# Side-chain substitutions in a minibinder for a dATP/dGTP diphosphohydrolase domain protein

The target was the dATP/dGTP diphosphohydrolase N-terminal domain-containing protein from Pseudomonadota.

Target sequence, possibly a single domain of the protein: MDRDAWQPIETRLRWGGKYDDVLIPFVSMMEAELHANSGKGDRPGWLAMDVKTALLEIYYHLAKLQKAAKNGDAEGVAEYSADVANMSMMLADICNVLPALQGDDNG

Starting binder sequence: SLDELKELIEKIAKYLPPKQARVARKVVKVIASMKEDEGEDGDEYIKIFILIFLELIQELIKDLHYDLGMDEEDVEELMEMYDEIVEDLQ

Folding the sequences together gives this model.
């Protein structure tokens, strides 16, 4: 369903929201990393990843983020924080816990 | 020790799906990098991280019996290695 306001506006972005100035740029960083890594099995390919493998991916990227943060590696913090968030989103997607888009209720 | 962790991971990696084994090995590599870079405060963060990682490894070892038919004696041997690493961390 393509409720024209639903995906790009109401549930994905909060216009005038308290957190727009951090969520919008961070989501942009996440999207950039999704494109950079899309050759590894983009959506829907990541839905076939088992939960334990997704957890290992989270641990791997978290360790890289910790090292970057300790060392003051700003480029690493940006990249690996987005990677951790993306792997967490993929795990949520694999587990089918992402909220339905608002128009999906057909009501 | 780190050598014990690497040995455990290499022993189970032979039985894991290829992607899972690859990622588990990558985690060990980054842990090794963290230990070389960290001071005393970093040692506590590294220990906690290793313990969290080992919790998932424990589940993978238990899966070897169910998914790949590894006999219980071999699984128990891997679990003994796991227990020794955990005890060495505290």
């Amino acid at each position: 369903m393509d409720r024209d306001a639903w995906q790009p506006i109401e549930t994905r972005l909060r216009w005038g929201g308290k957190y727009d100035d951090v969520l919008i740029p961070f989501v942009s960083m996440m999207e950039a990393e999704l494109h950079a890594n899309s050759g590894k099995g983009d959506r829907p390919g990541w839905l076939a990843m088992d939960v334990k493998t997704a957890l290992l991916e989270i641990y791997y990227h978290l360790a890289k983020l910790q090292k970057a943060a300790k060392n003051g590696d700003a480029e690493g913090v940006a990249e690996y924080s987005a990677d951790v968030a993306n792997m967490s989103m993929m795990l949520a997607d694999i587990c089918n816990v992402l909220p339905a888009l608002q128009g999906d209720d057909n009501g | 020790s780190l050598d014990e962790l690497k040995e455990l991971i290499e022993k189970i990696a032979k039985y894991l799906p290829p992607k899972q084994a690859r990622v588990a090995r990558k985690v060990v590599k980054v842990i090794a990098s963290m230990k070389e870079d960290e001071g005393e405060d970093g040692d506590e963060y590294i220990k906690i991280f290793i313990l969290i990682f080992l919790e998932l490894i424990q589940e993978l070892i238990k899966d070897l019996h169910y998914d790949l038919g590894m006999d219980e004696e071999d699984v128990e041997e891997l679990m003994e290695m796991y227990d020794e690493i955990v005890e060495d961390l505290q």

None of these binders was made or assayed; all structures and binding effects are predictions.

## 1. Val23→Leu

Val23→Leu in the binder produced predicted binding about equivalent to that of the starting design, which remained the template for further substitutions. From helix 2, either side chain lay against target Leu56 and Glu57. New contacts appeared elsewhere, including a salt bridge from binder Lys19 to target Glu57, but they brought no clear advantage.

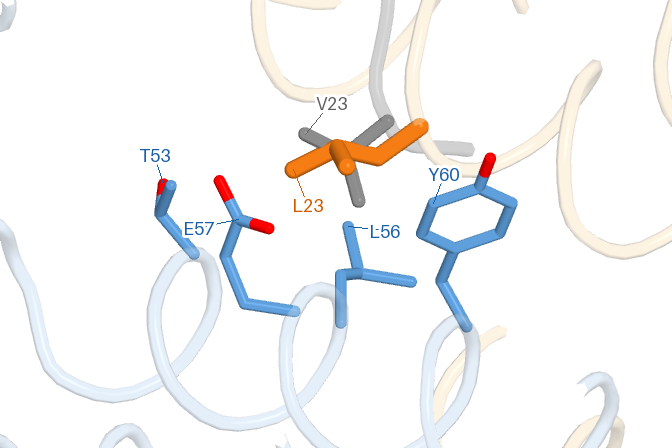
Val23→Leu, with the old side chain in gray, the new one in orange, and target Thr53, Leu56, Glu57 and Tyr60 in blue. Dashes in these pictures mark polar contacts in a single prediction; the text counts only contacts that most of the models share.

## 2. Val27→Thr/Ile46→Leu

Val27→Thr/Ile46→Leu was predicted to leave the binder holding the target more tightly, and this variant became the template. Threonine, similar to valine in shape but bearing a hydroxyl, stayed against target Tyr60. In helix 3, Leu46 grazed target Gln66, whereas isoleucine had made no lasting contact. Binder Met34 also settled against target Lys67, which lost its salt bridge to binder Asp37. Neither substitution was tried alone, so the gain belonged to the pair.

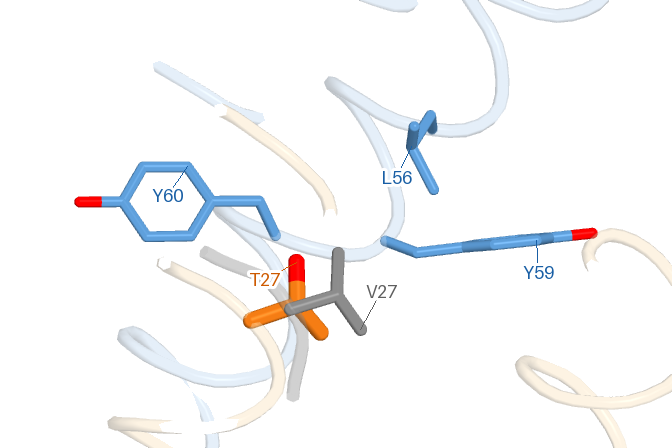
Val27→Thr beside target Leu56, Tyr59 and Tyr60.

## 3. Ala24→Tyr

Predicted affinity after Ala24→Tyr stood far below that of the template. This helix 2 alanine had no persistent contact with the target, and the variant could not be placed on the target with confidence. The large ring may have crowded the binder's own helices or the neighboring interface, though there was no dependable structure to confirm it.

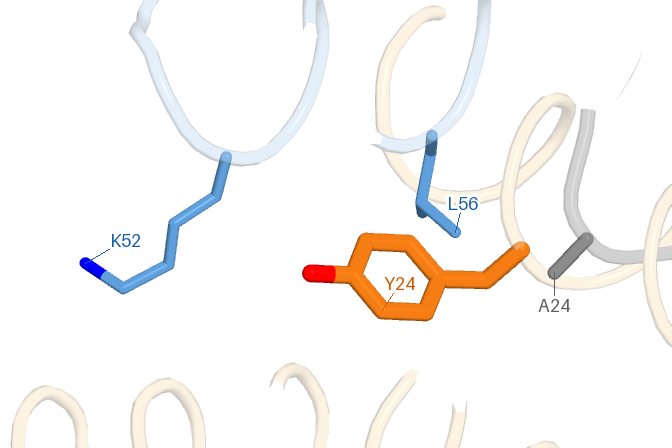
Ala24→Tyr, with target Lys52 and Leu56.

## 4. Asp63→His

Asp63→His gave what was expected to be a poorer binder than the template. The helix 3 aspartate had formed a salt bridge with target Lys52. Histidine merely rested against that lysine, which also lost its contact with binder Leu56. A mostly neutral imidazole presumably could not replace the attraction between a carboxylate and the lysine's positive charge.

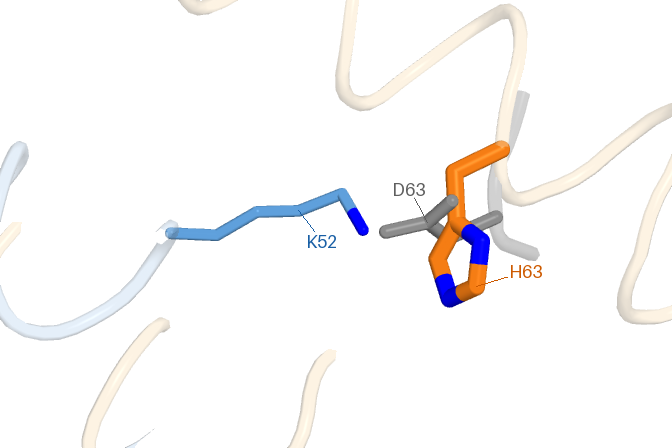
Asp63→His next to target Lys52.

## 5. Lys26→Val

Lys26→Val weakened the computed affinity for the target. Both residues leaned on target Tyr60 from helix 2, so the contacts alone did not explain the loss. Lysine's long methylene chain may have covered the ring better, and a β-branched valine is generally less comfortable in a helix.

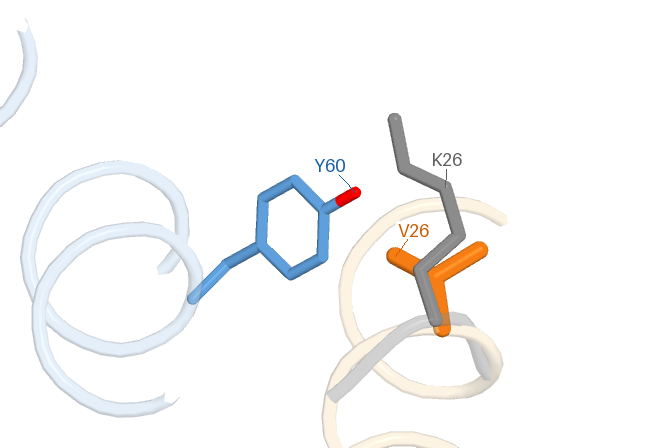
Lys26→Val alongside target Tyr60.

## 6. Leu8→Phe

Compared with the template, Leu8→Phe produced looser predicted binding. The position lay in binder helix 1, and neither side chain engaged the target consistently. Elsewhere, the salt bridge between binder loop residue Asp43 and target Lys70 disappeared. The effect was probably indirect, with the bulkier ring perhaps altering how helix 1 supported the binding face.

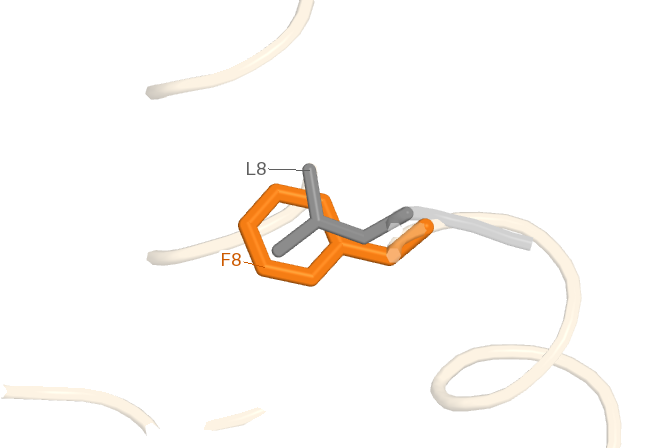
Leu8→Phe, with no target residue near enough to be drawn.

## 7. Gln20→Tyr

Gln20→Tyr was expected to leave the binder attached far less tightly. From helix 2, the glutamine had hydrogen-bonded to target Thr53 while fitting against both that residue and target Leu56. The variant yielded no reliable binding arrangement. A rigid ring holds its hydroxyl quite differently from a flexible amide, so tyrosine may have been unable to preserve either the bond or the fit.

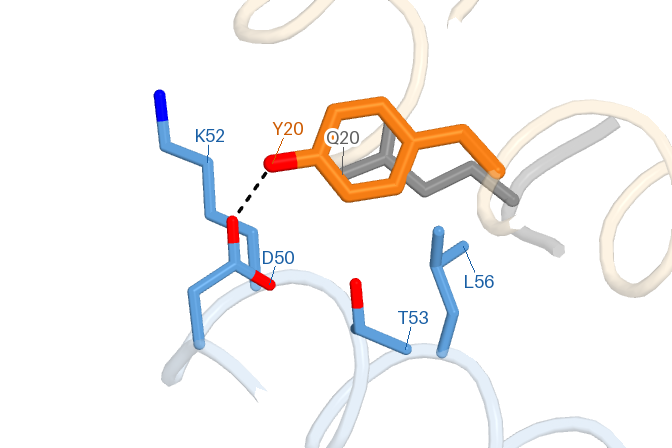
Gln20→Tyr among target Asp50, Lys52, Thr53 and Leu56.

## 8. Phe53→His/Leu56→Ala

After Phe53→His/Leu56→Ala, modelled affinity fell far below the template's. In helix 3, binder Phe53 had touched target Leu56, while the binder's own Leu56 had nestled among target Lys52, Leu55, Leu56 and Tyr59. The variant's position on the target was uncertain. Making one side chain more polar and truncating the other likely removed much of the hydrophobic contact, although their separate costs were unknown.

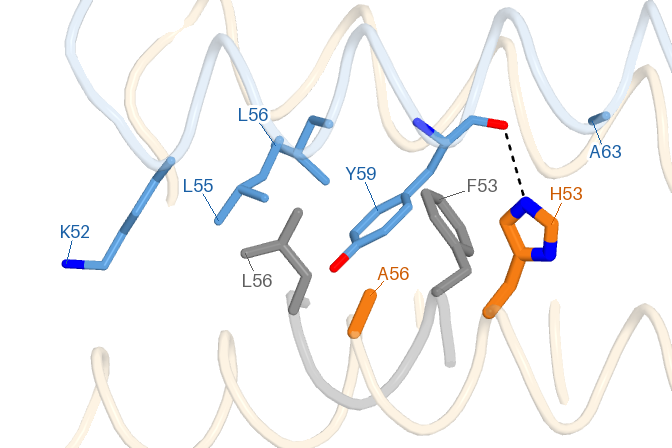
Binder Phe53→His/Leu56→Ala, with target Lys52, Leu55, Leu56, Tyr59 and Ala63.

## 9. Val23→Leu

Val23→Leu, now made alongside Thr27 and Leu46, gave a better predicted binder than the template and was carried forward. Valine and leucine both contacted target Leu56, Glu57 and Tyr60, while binder Gln20 lost its packing against target Thr53. No new partner explained the gain, but leucine may have filled the space more fully in this setting. The same substitution had been neutral in the starting design, so its value apparently depended on the intervening changes.

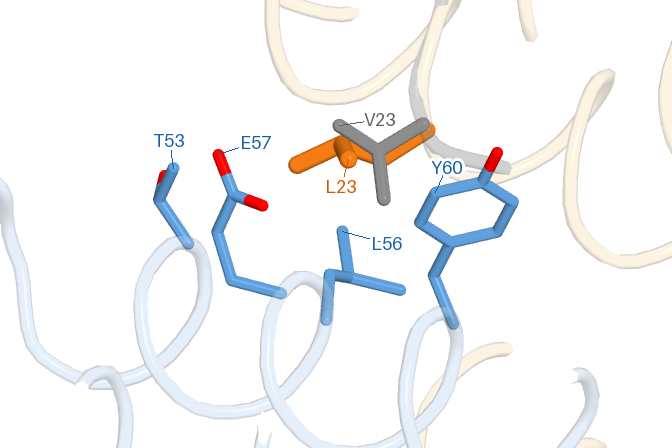
Val23→Leu amid target Thr53, Leu56, Glu57 and Tyr60.

## 10. Leu23→Met

Leu23→Met sharply reduced predicted affinity for the target. Methionine reached target Leu56, Glu57 and Tyr60 just as leucine had, and binder Met34 gained a contact with target Ala63, so the contacts did not account for the drop. Taken with the valine results, it suggested that the site preferred a branched aliphatic side chain to a slender, flexible one.

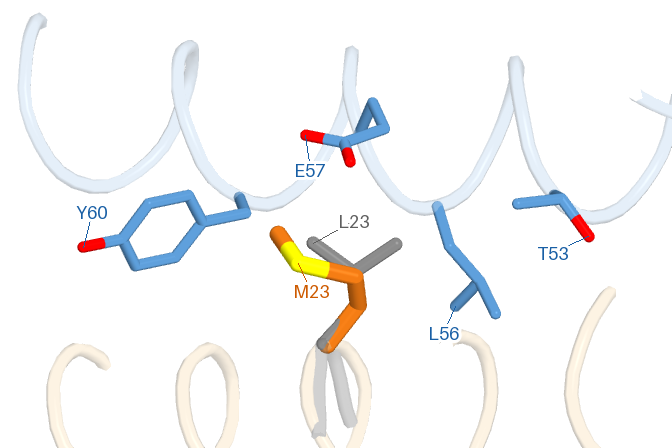
Leu23→Met, with target Thr53, Leu56, Glu57 and Tyr60.

## 11. Val30→Arg/Asp43→Ser

Val30→Arg/Asp43→Ser produced much looser computed binding than the template. Val30, in helix 2, had sat against target Tyr60, Ala63 and Lys64, and the loop's Asp43 had paired with target Lys70. No trustworthy complex emerged for the variant. Arginine would bring bulk and positive charge close to one lysine, and serine would withdraw a negative charge from the other. Either or both could have been responsible.

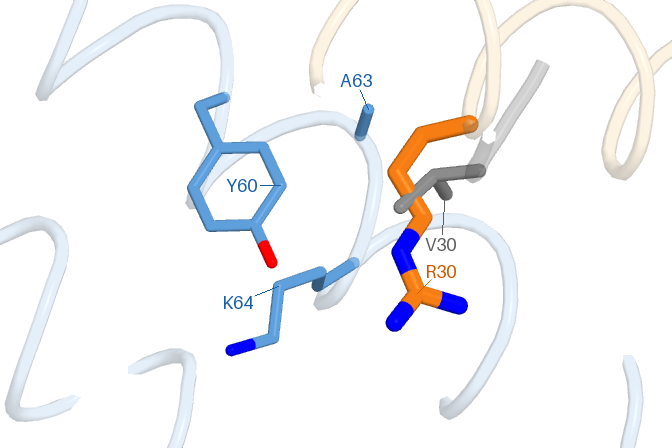
Val30→Arg near target Tyr60, Ala63 and Lys64.

## 12. Lys19→Asn

In the prediction, Lys19→Asn left the binder gripping the target less tightly. The helix 2 lysine had lain along target Thr53 and formed a salt bridge with target Glu57. Asparagine only brushed the threonine and no longer engaged the glutamate, probably because it was too short to span the gap.

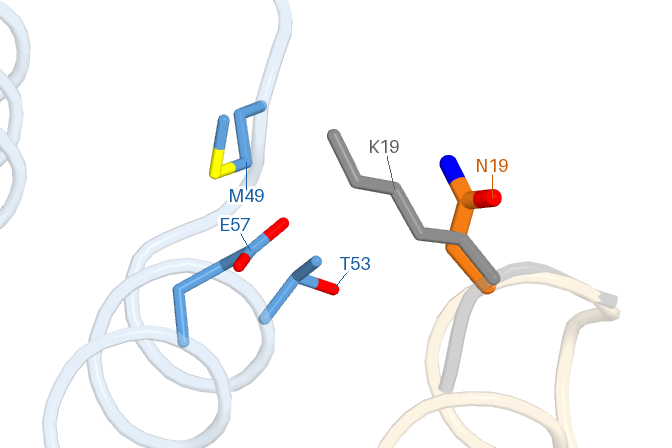
Lys19→Asn, with target Met49, Thr53 and Glu57.

## 13. Lys26→Tyr/Leu56→Met

Expected affinity after Lys26→Tyr/Leu56→Met stood below that of the template. Binder Tyr26 kept the contact with target Tyr60, and binder Met56 retained leucine's partners, target Lys52, Leu55, Leu56 and Tyr59. Binder Leu60, however, came away from target Lys52. That hinted at altered packing along helix 3, but the loss could not be assigned to either substitution.

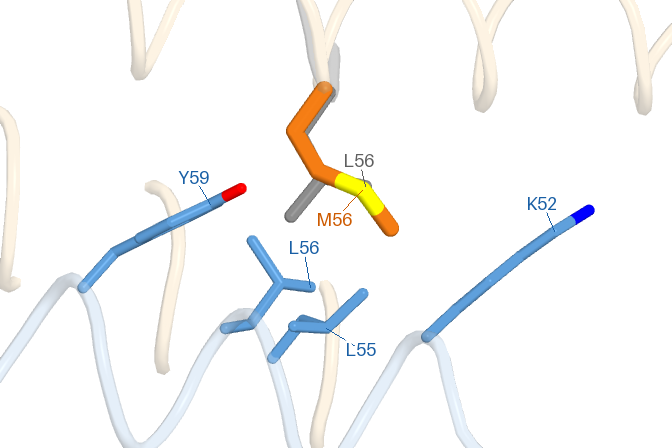
Binder Leu56→Met among target Lys52, Leu55, Leu56 and Tyr59.

## 14. Ser33→Trp

Ser33→Trp made for a far poorer predicted binder than the template. The helix 2 serine had hydrogen-bonded to target Lys67, whereas tryptophan simply lay against it. An indole has no oxygen to accept a bond from the lysine's ammonium group, and its larger surface apparently did not compensate.

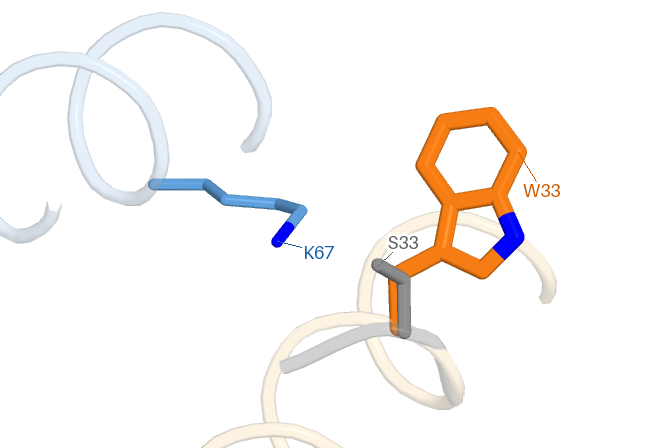
Ser33→Trp beside target Lys67.

## 15. Lys19→Gln

Lys19→Gln left modelled affinity essentially as it was, and the template kept its lysine. Glutamine maintained the contact with target Thr53 and replaced the salt bridge to target Glu57 with a hydrogen bond. Since asparagine, with the same amide but one methylene fewer, had fared worse than lysine, reach seemed to matter more here than charge.

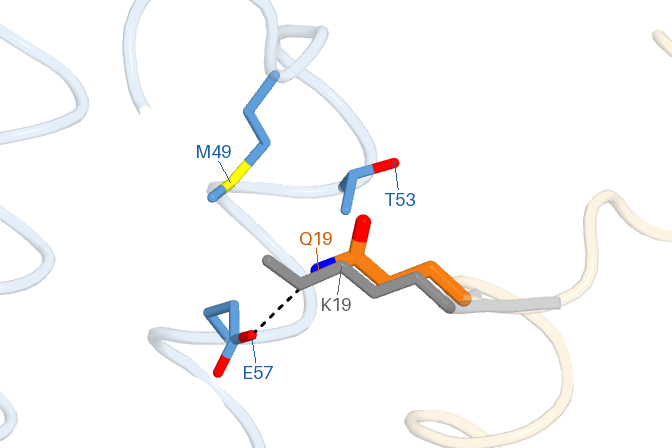
Lys19→Gln near target Met49, Thr53 and Glu57.

## 16. Ile52→Ser

Ile52→Ser produced tighter predicted binding than the template and was retained. The helix 3 isoleucine had only packed against target Tyr59. Serine kept that contact and added hydrogen bonds to the tyrosine, involving both side chain and backbone, while binder Phe53 also came against it. The smaller residue may have let the tyrosine settle closer while satisfying its hydroxyl.

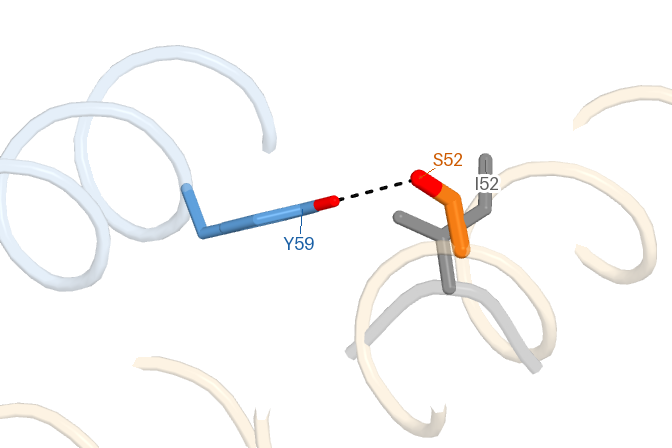
Ile52→Ser next to target Tyr59.

## The final design

The best design carried Val23→Leu/Val27→Thr/Ile46→Leu/Ile52→Ser. It was predicted to bind far better than the starting design, and its interface was modelled with confidence.

Final binder sequence: SLDELKELIEKIAKYLPPKQARLARKTVKVIASMKEDEGEDGDEYLKIFILSFLELIQELIKDLHYDLGMDEEDVEELMEMYDEIVEDLQ

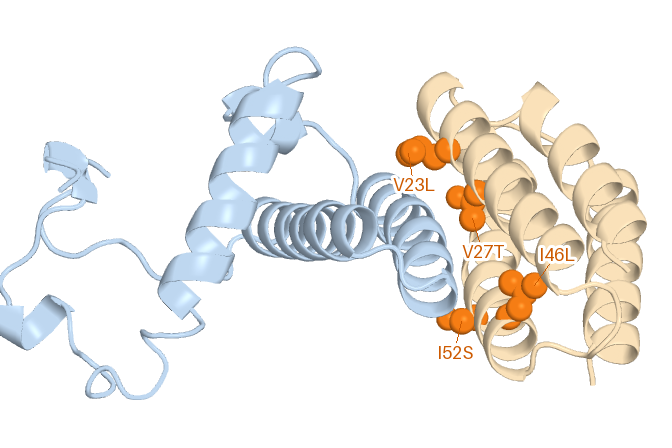
The whole final complex, with the target in pale blue, the binder in pale orange, and side chains that differ from the start as orange spheres.

## What this target wants from a binder

The predictions favored a hydrophobic center, built from binder helices 2 and 3, over target Leu56, Tyr59, Tyr60 and Ala63. Binder Leu23, Val30, Phe49, Phe53, Leu56 and Leu60 supplied it, although only position 23 was varied alone. There, branched side chains did best, with leucine ahead of valine once Thr27 and Leu46 were present. Beside target Tyr59, a small hydrogen-bonding serine at binder position 52 was preferred to isoleucine.

Around that center, the models favored polar side chains of suitable length on the binder: lysine or glutamine at 19 to reach target Glu57, glutamine at 20 for target Thr53, and serine at 33 for target Lys67. Lysine at binder position 26 suited target Tyr60. Acidic residues met other target lysines, with binder Asp63 pairing with target Lys52, and binder Glu38 and Asp43 with target Lys70.

The predictions argued against large aromatics at binder positions 8, 20, 24 and 33, even where the original residue made no steady contact. They also disfavored asparagine at 19, methionine at 23, valine at 26 and histidine at 63. Phe53→His/Leu56→Ala, Val30→Arg/Asp43→Ser and Lys26→Tyr/Leu56→Met were each unfavorable as pairs. Overall, the predictions favored keeping the hydrophobic center intact and preserving the hydrogen bonds and charge pairs around it over adding bulk.